Designing a nanobody against a spore coat polysaccharide biosynthesis protein

How does a binder grip a surface where charged side chains, exposed backbone and aromatic rings lie side by side? Polar groups that give up water need new partners, while the rings need close nonpolar packing. This is the problem posed by a site on a spore coat polysaccharide biosynthesis protein from Bacillota, a predicted glycosyltransferase. Every binding verdict here, like every structure, is computed rather than measured.

Target sequence: MKILFTICGRAGSKGIHNKNIKTFCEFPLPLYSLSALDLYLTKHPECDADIALNTDSLDLKEILCTNTKRNVYYIPRKHTLTGDFVAKKDVIKDTLIEMENLTHTSYEMVVDLDITSPLRTVHDIENLIQKFRDTSCDVVFSAVPSRRSPYFNMVYNNNGSFERIIPTNFTARQEAPDVFDMNASLYAYRCEHLKAGYGALEGYNELILMYDTAVLDLDHENDFTLMQVIAHFLFQTNQEFNEVRCNILNLV

Starting nanobody: EVQLVESGGGVVQPGGSLRLSCAASGFTGPFPTEYWYRQAAGIERELIASIKSNGKTAYVDSVKGRFTISRDNSENTMYLQMNSLRAEDTGLYYCAKTGRDPSSSPSDPKYTRYWGQGTLVTVSS

The predicted pose of the binder on its target:
């Protein structure tokens, strides 16, 4: 059965100007996701795959469709899906429907790679797909163990009173349930559930654990700078991350 | 072996109600998630409702407010209450449940989706 891989991005962004095309550690940010995917497919020649880009950005189209010898389908972003508050699952759903219409293919799953999560390995993609197949779940999402807990050391401002997010009497962290940060890096969706409009936390879901990189949200310029420092360290010290970066030079 | 059997299909007038049942045999353990699908003639099968083991439910927009998925753990049976039925609800209704594959290793358990054979619902005057 064929896998649909999606990369989605829009032209505008809040927070970081043009973040979807910004240079990250020498290369345009989206090439890291494309490289991880390309390297996965190279290591898994038995994987029958289509690759689709959903965007309203001509710059992103140019970057992702011309820097690889693989066929990348361009799906123009529908006007109704360009707003700041559009859920990413709805963009991925539209991409699936358009690809089914274009290719007449029934996909085994949809695997989405987020542009703003450049620090992923081939092993992360392998784990995601294997978990999806082994559990017959509706969604697998990527996560890391959380450094904080809503049951213990996270608070919110309740009208001038700072309180735990989930009220408990715990005095030690090990009393609290395990907590994970969804890092938005990888999703695998069952096609029927994506078409039903289900998100990652609906239906039968599972997670995979990725390497704990403490800064995974590129909402501000400071986060972008910190992630590049982490990336340089990982590229120098961890071959699984370095091979993805090096493979950018081999995409063409 | 796990067997799922739907029942309760039939012919009903527009605006009417029908209750579908899905009984499981051959396995009585919890299913992480249970589902109803439907398939109209010439159309691809669609998911319409689901219920998690913790009781949380989800529906597609076309059935929200009209259909209710539920289950009775004491009878190992899942239900779909369908109210305010319309002609476009006509189709073959399938239940499905995700559960452990008994052929998998206890130390490396795998899961699979079990399917019923379907029960026909016809909404016509």
């Amino acid at each position: 059965m064929k896998i649909l891989f999606t990369i989605c991005g829009r032209a505008g962004s809040k927070g970081i100007h043009n973040k979807n095309i910004k240079t990250f550690c020498e290369f345009p940010l989206p090439l890291y996701s494309l490289s991880a995917l390309d390297l996965y497919l190279t290591k898994h020649p038995e994987c029958d795959a289509d690759i689709a880009l959903n965007t309203d950005s001509l710059d992103l189209k140019e970057i992702l469709c011309t820097n690889t010898k693989r066929n990348v389908y361009y799906i123009p972003r529908k006007h109704t899906l360009t707003g700041d508050f559009v859920a990413k699952k709805d963009v991925i759903k539209d991409t699936l429907i358009e690809m089914e219409n274009l290719t007449h293919t029934s996909y085994e799953m949809v695997v989405d790679l987020d542009i703003t999560s450049p620090l992923r390995t081939v092993h992360d993609i392998e784990n995601l797909i294997q978990k999806f197949r082994d559990t017959s779940c509706d969604v697998v999402f990527s996560a890391v163990p959380s450094r904080r807990s809503p049951y213990f050391n996270m608070v919110y401002n309740n009208n001038g009173s700072f309180e735990r997010i989930i009220p408990t009497n715990f005095t030690a962290r090990q009393e609290a349930p395990d907590v994970f940060d969804m890092n938005a890096s990888l999703y695998a969706y069952r096609c029927e559930h994506l078409k039903a409009g289900y998100g990652a936390l609906e239906g039968y879901n599972e997670l995979i654990l990725m390497y704990d990189t403490a800064v995974l949200d590129l909402d501000h310029e400071n986060d972008f700078t910190l992630m590049q420092v982490i990336a340089h360290f990982l590229f120098q010290t961890n071959q699984e991350f370095n091979e993805v970066r090096c493979n950018i030079l081999n995409l063409v | 072996e796990v067997q799922l059997v739907e029942s309760g299909g039939g012919v009903v007038q527009p605006g009417g109600s029908l209750r579908l049942s899905c009984a499981a045999s051959g396995f009585t353990g919890p299913f992480p998630t249970e589902y109803w699908y439907r398939q109209a003639a010439g159309i691809e099968r669609e998911l319409i409702a689901s219920i998690k083991s913790n009781g949380k439910t989800a529906y597609v927009d076309s059935v929200k407010g009209r259909f209710t998925i539920s289950r009775d753990n004491s009878e190992n049976t899942m239900y779909l209450q369908m109210n305010s039925l319309r002609a476009e609800d006509t189709g073959l209704y399938y239940c499905a449940k995700t559960g452990r594959d008994p052929s998998s290793s206890p130390s490396d358990p795998k899961y699979t989706r079990y399917w019923g054979q379907g029960t026909l619902v016809t909404v016509s005057s």

Residues are numbered sequentially along each chain, not by an antibody scheme. All changes are in the binder, whose three binding loops are CDR1, CDR2 and CDR3. Each variant is made from the best design so far, initially the starting nanobody, and compared with it.

What does T33V+D108R+Y111R do?

Prediction: a loss. In the starting design, T33 in CDR1 rests against target G203 and Y204. In CDR3, D108 lies near target D134, and Y111 contacts the target stretch from D134 to S136. The variant cannot be placed reliably, so its new contacts are unknown, and this result alone cannot assign the blame.

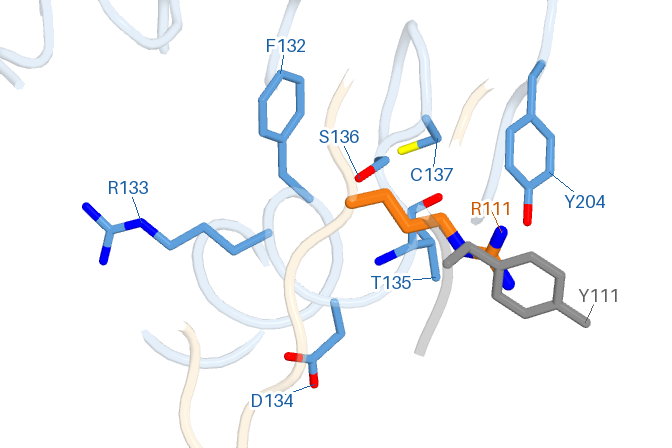
Y111R is overlaid on the earlier pose near target D134, T135, S136 and Y204, with the old side chain gray, the new one orange and the target residues blue. Dashes in these pictures mark polar contacts in a single prediction; a bond that most other predictions lack is treated as absent in the text.

What about T33V alone?

Prediction: the modelled interface deteriorates. Besides packing, this CDR1 threonine forms a hydrogen bond to the backbone of target Y204. Valine has nearly the same shape but no hydroxyl. Losing that bond is a plausible cause, though there is no dependable pose to confirm it.

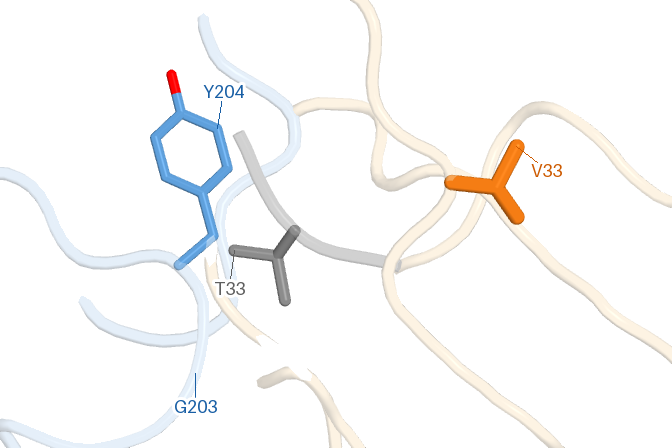
T33V is laid onto the earlier pose beside target G203 and Y204.

How does D108R fare by itself?

Prediction: the change is deleterious. This CDR3 aspartate sits near another negative charge, target D134, so arginine might seem a natural way to turn repulsion into attraction. The variant's position on the target is uncertain, however, and the old contacts do not explain the loss.

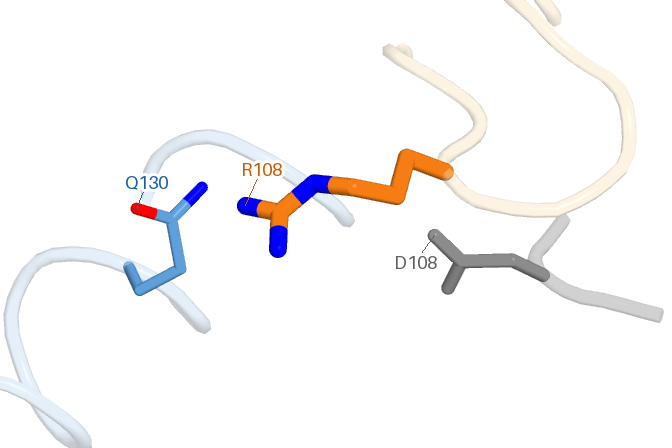
D108R is superimposed on the earlier pose, with target Q130 drawn.

What follows from T112N in CDR3?

Prediction: a loss. The binder's threonine only grazes target S136, and no trustworthy pose emerges with asparagine, so the contacts offer no explanation. Threonine's branched side chain may help shape the loop, but that is conjecture.

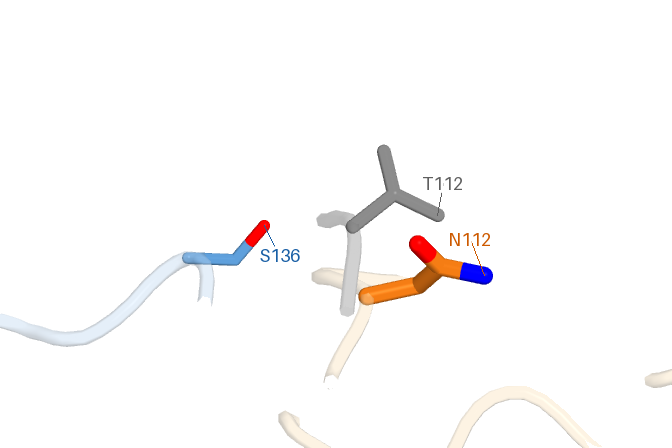
T112N is shown with target S136.

How does the interface respond to Y111E?

Prediction: it deteriorates. The CDR3 tyrosine lies against target T135, while its backbone hydrogen-bonds to target D134 and S136. Glutamate could in principle keep the backbone bonds, but it brings negative charge toward an already acidic patch. Repulsion is a reasonable inference, although the new contacts are unresolved.

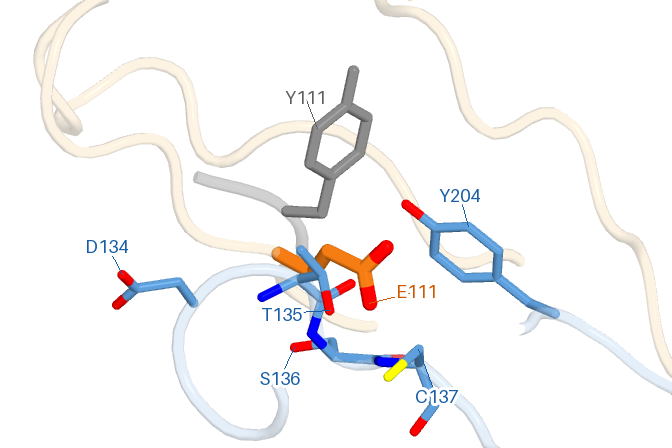
Y111E is overlaid on the earlier pose near target D134, T135, S136 and Y204.

What happens with S50L+K52T+R113N?

Prediction: the combination is deleterious. In CDR2, S50 hydrogen-bonds to target Y198, and K52 to the backbone of target L201 and G203. In CDR3, R113 forms a salt bridge with target D138. Leucine has no hydroxyl, threonine lacks lysine's reach, and asparagine carries no charge. Any of these could matter, and the variant gives no reliable structure to inspect.

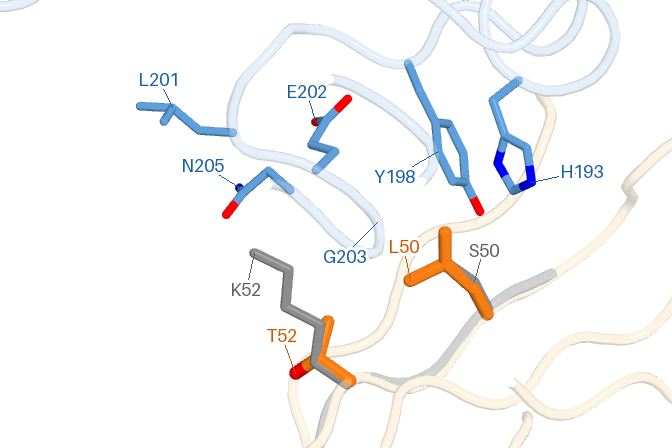
K52T and S50L are laid onto the earlier pose near target Y198, L201, E202 and G203.

How does Y35T+Y59F+Y111V compare?

Prediction: the modelled interface deteriorates. Y35 in CDR1 presses against target D138 and hydrogen-bonds to it, across a gap that threonine is probably too short to span. Y59 in CDR2 only brushes target Y198, while Y111 in CDR3 packs against target T135. The new arrangement is uncertain, and the effects cannot be separated.

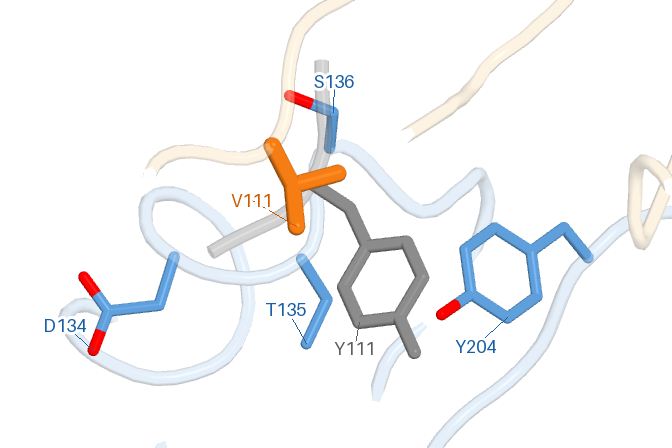
Y111V is superimposed on the earlier pose beside target D134, T135, S136 and Y204.

What does T98I do?

Prediction: a large gain. This CDR3 threonine packs against target Y204, and isoleucine keeps that contact while also reaching target S136. Both side chains branch at the beta carbon, but isoleucine is larger and nonpolar, so it probably fills the space beside the aromatic ring more snugly. T98I is carried forward.

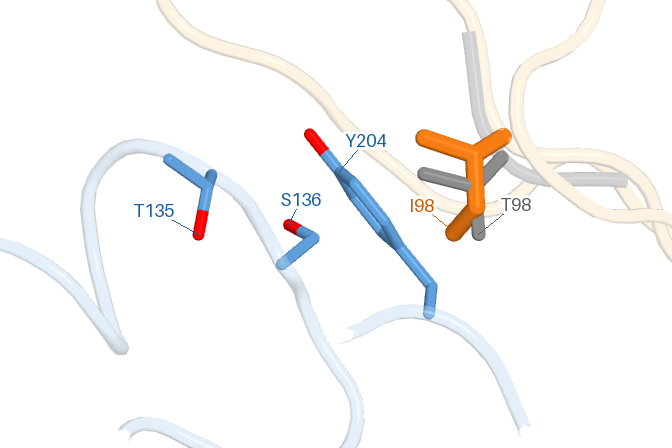
T98I is shown with target T135, S136 and Y204.

What follows from K52Y+Y59L+Y111T?

Prediction: the modelled interface improves. In CDR2, Y52 still packs against target E202 and G203, but hydrogen-bonds to the target backbone at E202 instead of L201 and G203. Binder L59 keeps a backbone hydrogen bond to target Y198, which needs no particular side chain.

In CDR3, T111 retains the backbone pairing with target D134 and gives up the bond to target S136. It adds hydrogen bonds to target Y204 and the T135 backbone, and packs against both residues, while binder P32 loses its contact with target Y204. The new bonds may help, but no single change can be credited. All three are carried forward.

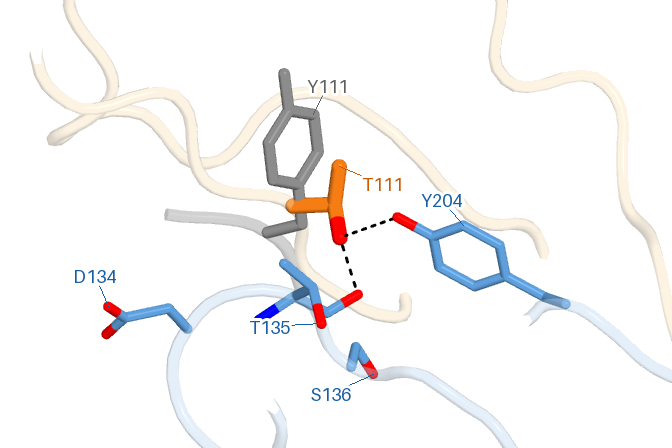
Y111T is shown among target D134, T135, S136 and Y204.

How does T111R fare?

Prediction: the change is beneficial. Arginine loses threonine's hydrogen bond to the target T135 backbone but keeps its other contacts, and it reaches target E206 to form a salt bridge. That charge pairing is a likely source of the gain and fits the loss with glutamate here. Nearby contacts also adjust: binder D108 is no longer close to target D134, for instance, and binder Y52 stops packing against target E202.

R111 joins the best design so far. It also appeared in the first variant, but in a different background and with two changes that are each predicted to be deleterious. A losing combination can contain a useful residue.

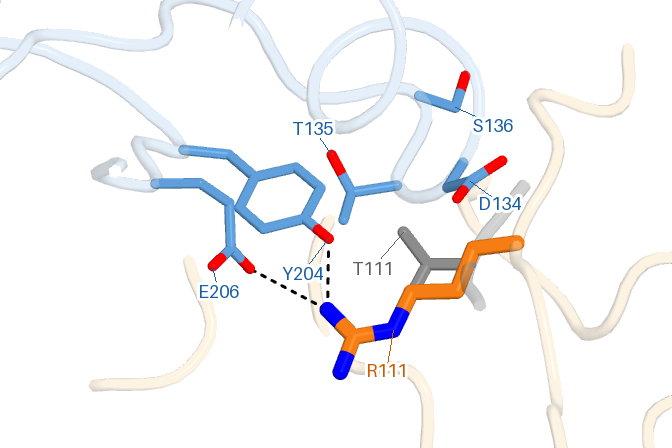
T111R is shown with target D134, T135, S136, Y204 and E206.

What happens with Y35R+L59T+R113Q?

Prediction: a large loss. In CDR1, R35 replaces tyrosine's packing and hydrogen bond at target D138 with a salt bridge, but lies near the positive target R190. In CDR3, Q113 loses arginine's salt bridge to target D138 and its hydrogen bonds to target S136. In CDR2, the light touch of L59 on target Y198 gives way to no steady contact.

The whole binder shifts. Its Y52 gains contacts with target D138 and H193, while framework Y37 and E44 lose their hold on target E192 and K195. The new salt bridge apparently does not make up for the wider disruption.

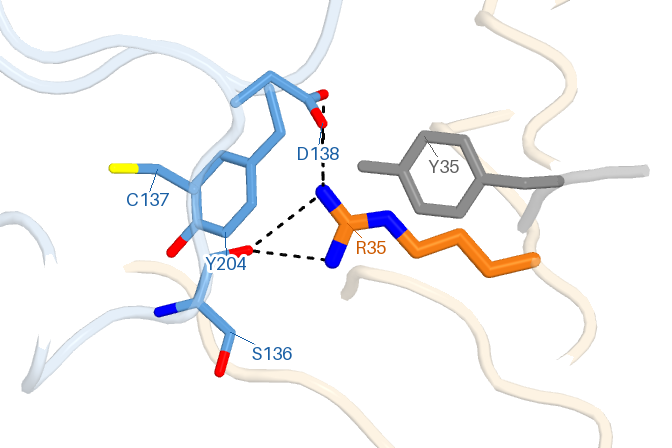
Y35R is shown with target S136, C137, D138 and Y204.

How does T33V+Y52K+T112V compare?

Prediction: the modelled interface deteriorates sharply. In the best design so far, T33 in CDR1 and T112 in CDR3 only skim target Y204 and S136, respectively, while Y52 in CDR2 lies against target G203 and Y204. The variant has no credible pose. Removing the aromatic ring may be costly, but changes at both threonines have already given predicted losses on their own, so Y52K cannot be singled out.

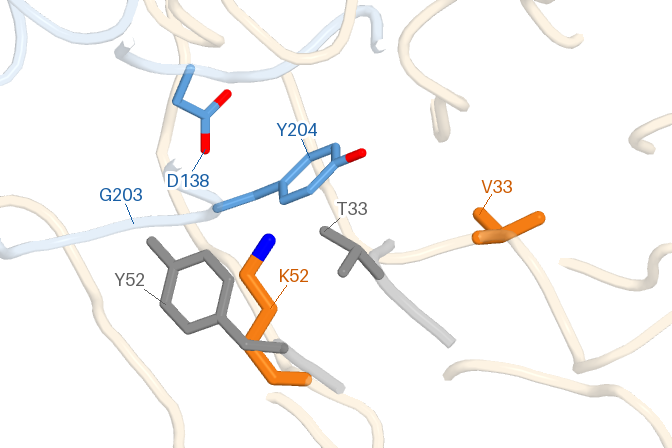
Y52K and T33V are overlaid on the earlier pose near target D138, G203 and Y204.

What does I98L do?

Prediction: the change is strongly deleterious. The CDR3 isoleucine fits against target S136 and Y204, whereas the leucine variant cannot be positioned with confidence. The two are nonpolar isomers, but leucine branches one carbon farther from the backbone. Together with the result for threonine, this suggests that shape matters here as well as nonpolar bulk.

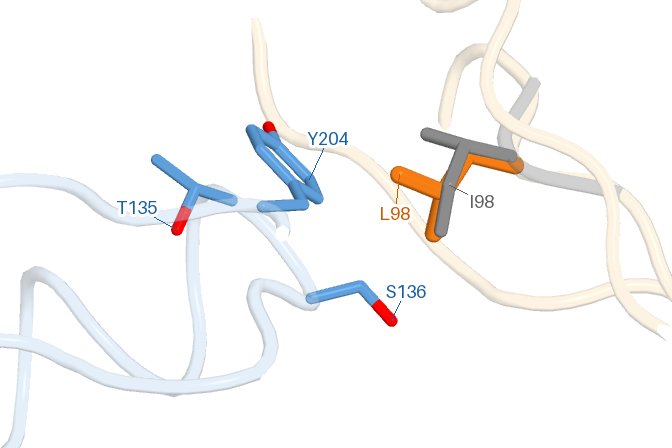
I98L is laid onto the earlier pose beside target T135, S136 and Y204.

How does the interface respond to R111Q?

Prediction: a large loss. The CDR3 arginine packs against target T135 and Y204, hydrogen-bonds to the latter and pairs with target E206. Glutamine is shorter and neutral, so it cannot make that salt bridge, and its own contacts are unresolved. Charge is probably not the whole story, since neutral threonine supported a well-defined interface through its own hydrogen bonds.

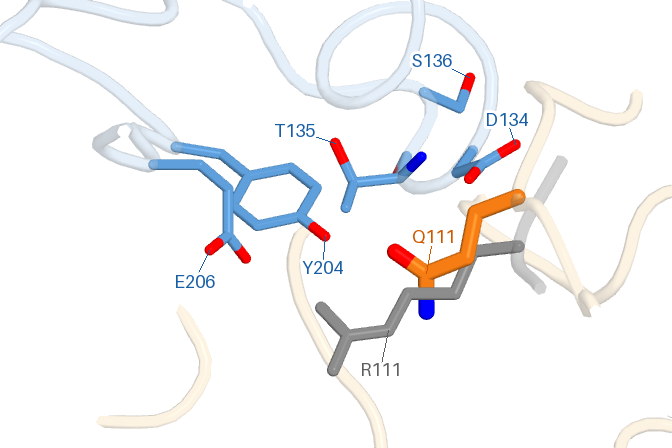
R111Q is superimposed on the earlier pose near target D134, T135, Y204 and E206.

The best design overall is the starting nanobody with K52Y+Y59L+T98I+Y111R. It shows a large predicted gain over the start, and its interface is modelled with confidence.

Final sequence: EVQLVESGGGVVQPGGSLRLSCAASGFTGPFPTEYWYRQAAGIERELIASIYSNGKTALVDSVKGRFTISRDNSENTMYLQMNSLRAEDTGLYYCAKIGRDPSSSPSDPKRTRYWGQGTLVTVSS

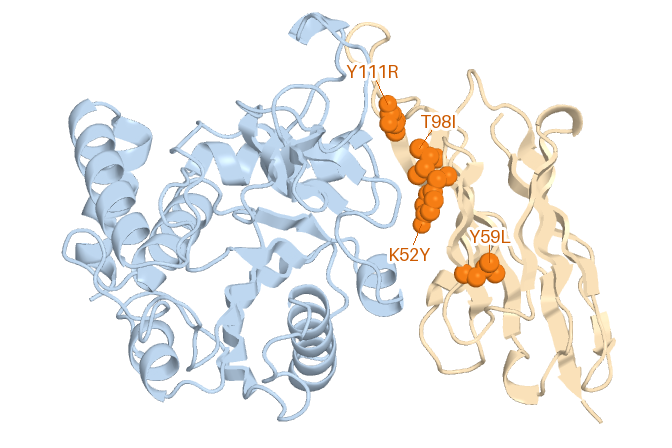
The whole final complex is shown with the target pale blue, the binder pale orange and the side chains that differ from the start as orange spheres.

What does this target want from a binder? The clearest predicted preferences are in CDR3: a nonpolar, beta-branched isoleucine at 98 against target S136 and Y204, and a long, positive arginine at 111 that reaches target E206 while its backbone pairs with target D134.

The predictions also favor keeping binder Y35 and R113 around target D138, and an aromatic Y52 against target G203 and Y204, though this evidence comes only from combined changes. Other modelled contacts were never varied. Binder K110 and E44 form salt bridges with target D134 and K195, binder Y37 rests on target E192, and the nonpolar binder residues L47, A58 and V60 cover target A196 and Y198.

In the binder, the predictions argue against leucine at 98, glutamate or glutamine at 111, and replacing both partners of target D138 at once. They also disfavor T33V, D108R and T112N, so a similar shape, an appealing charge reversal or a position with little contact is no assurance that a change is harmless.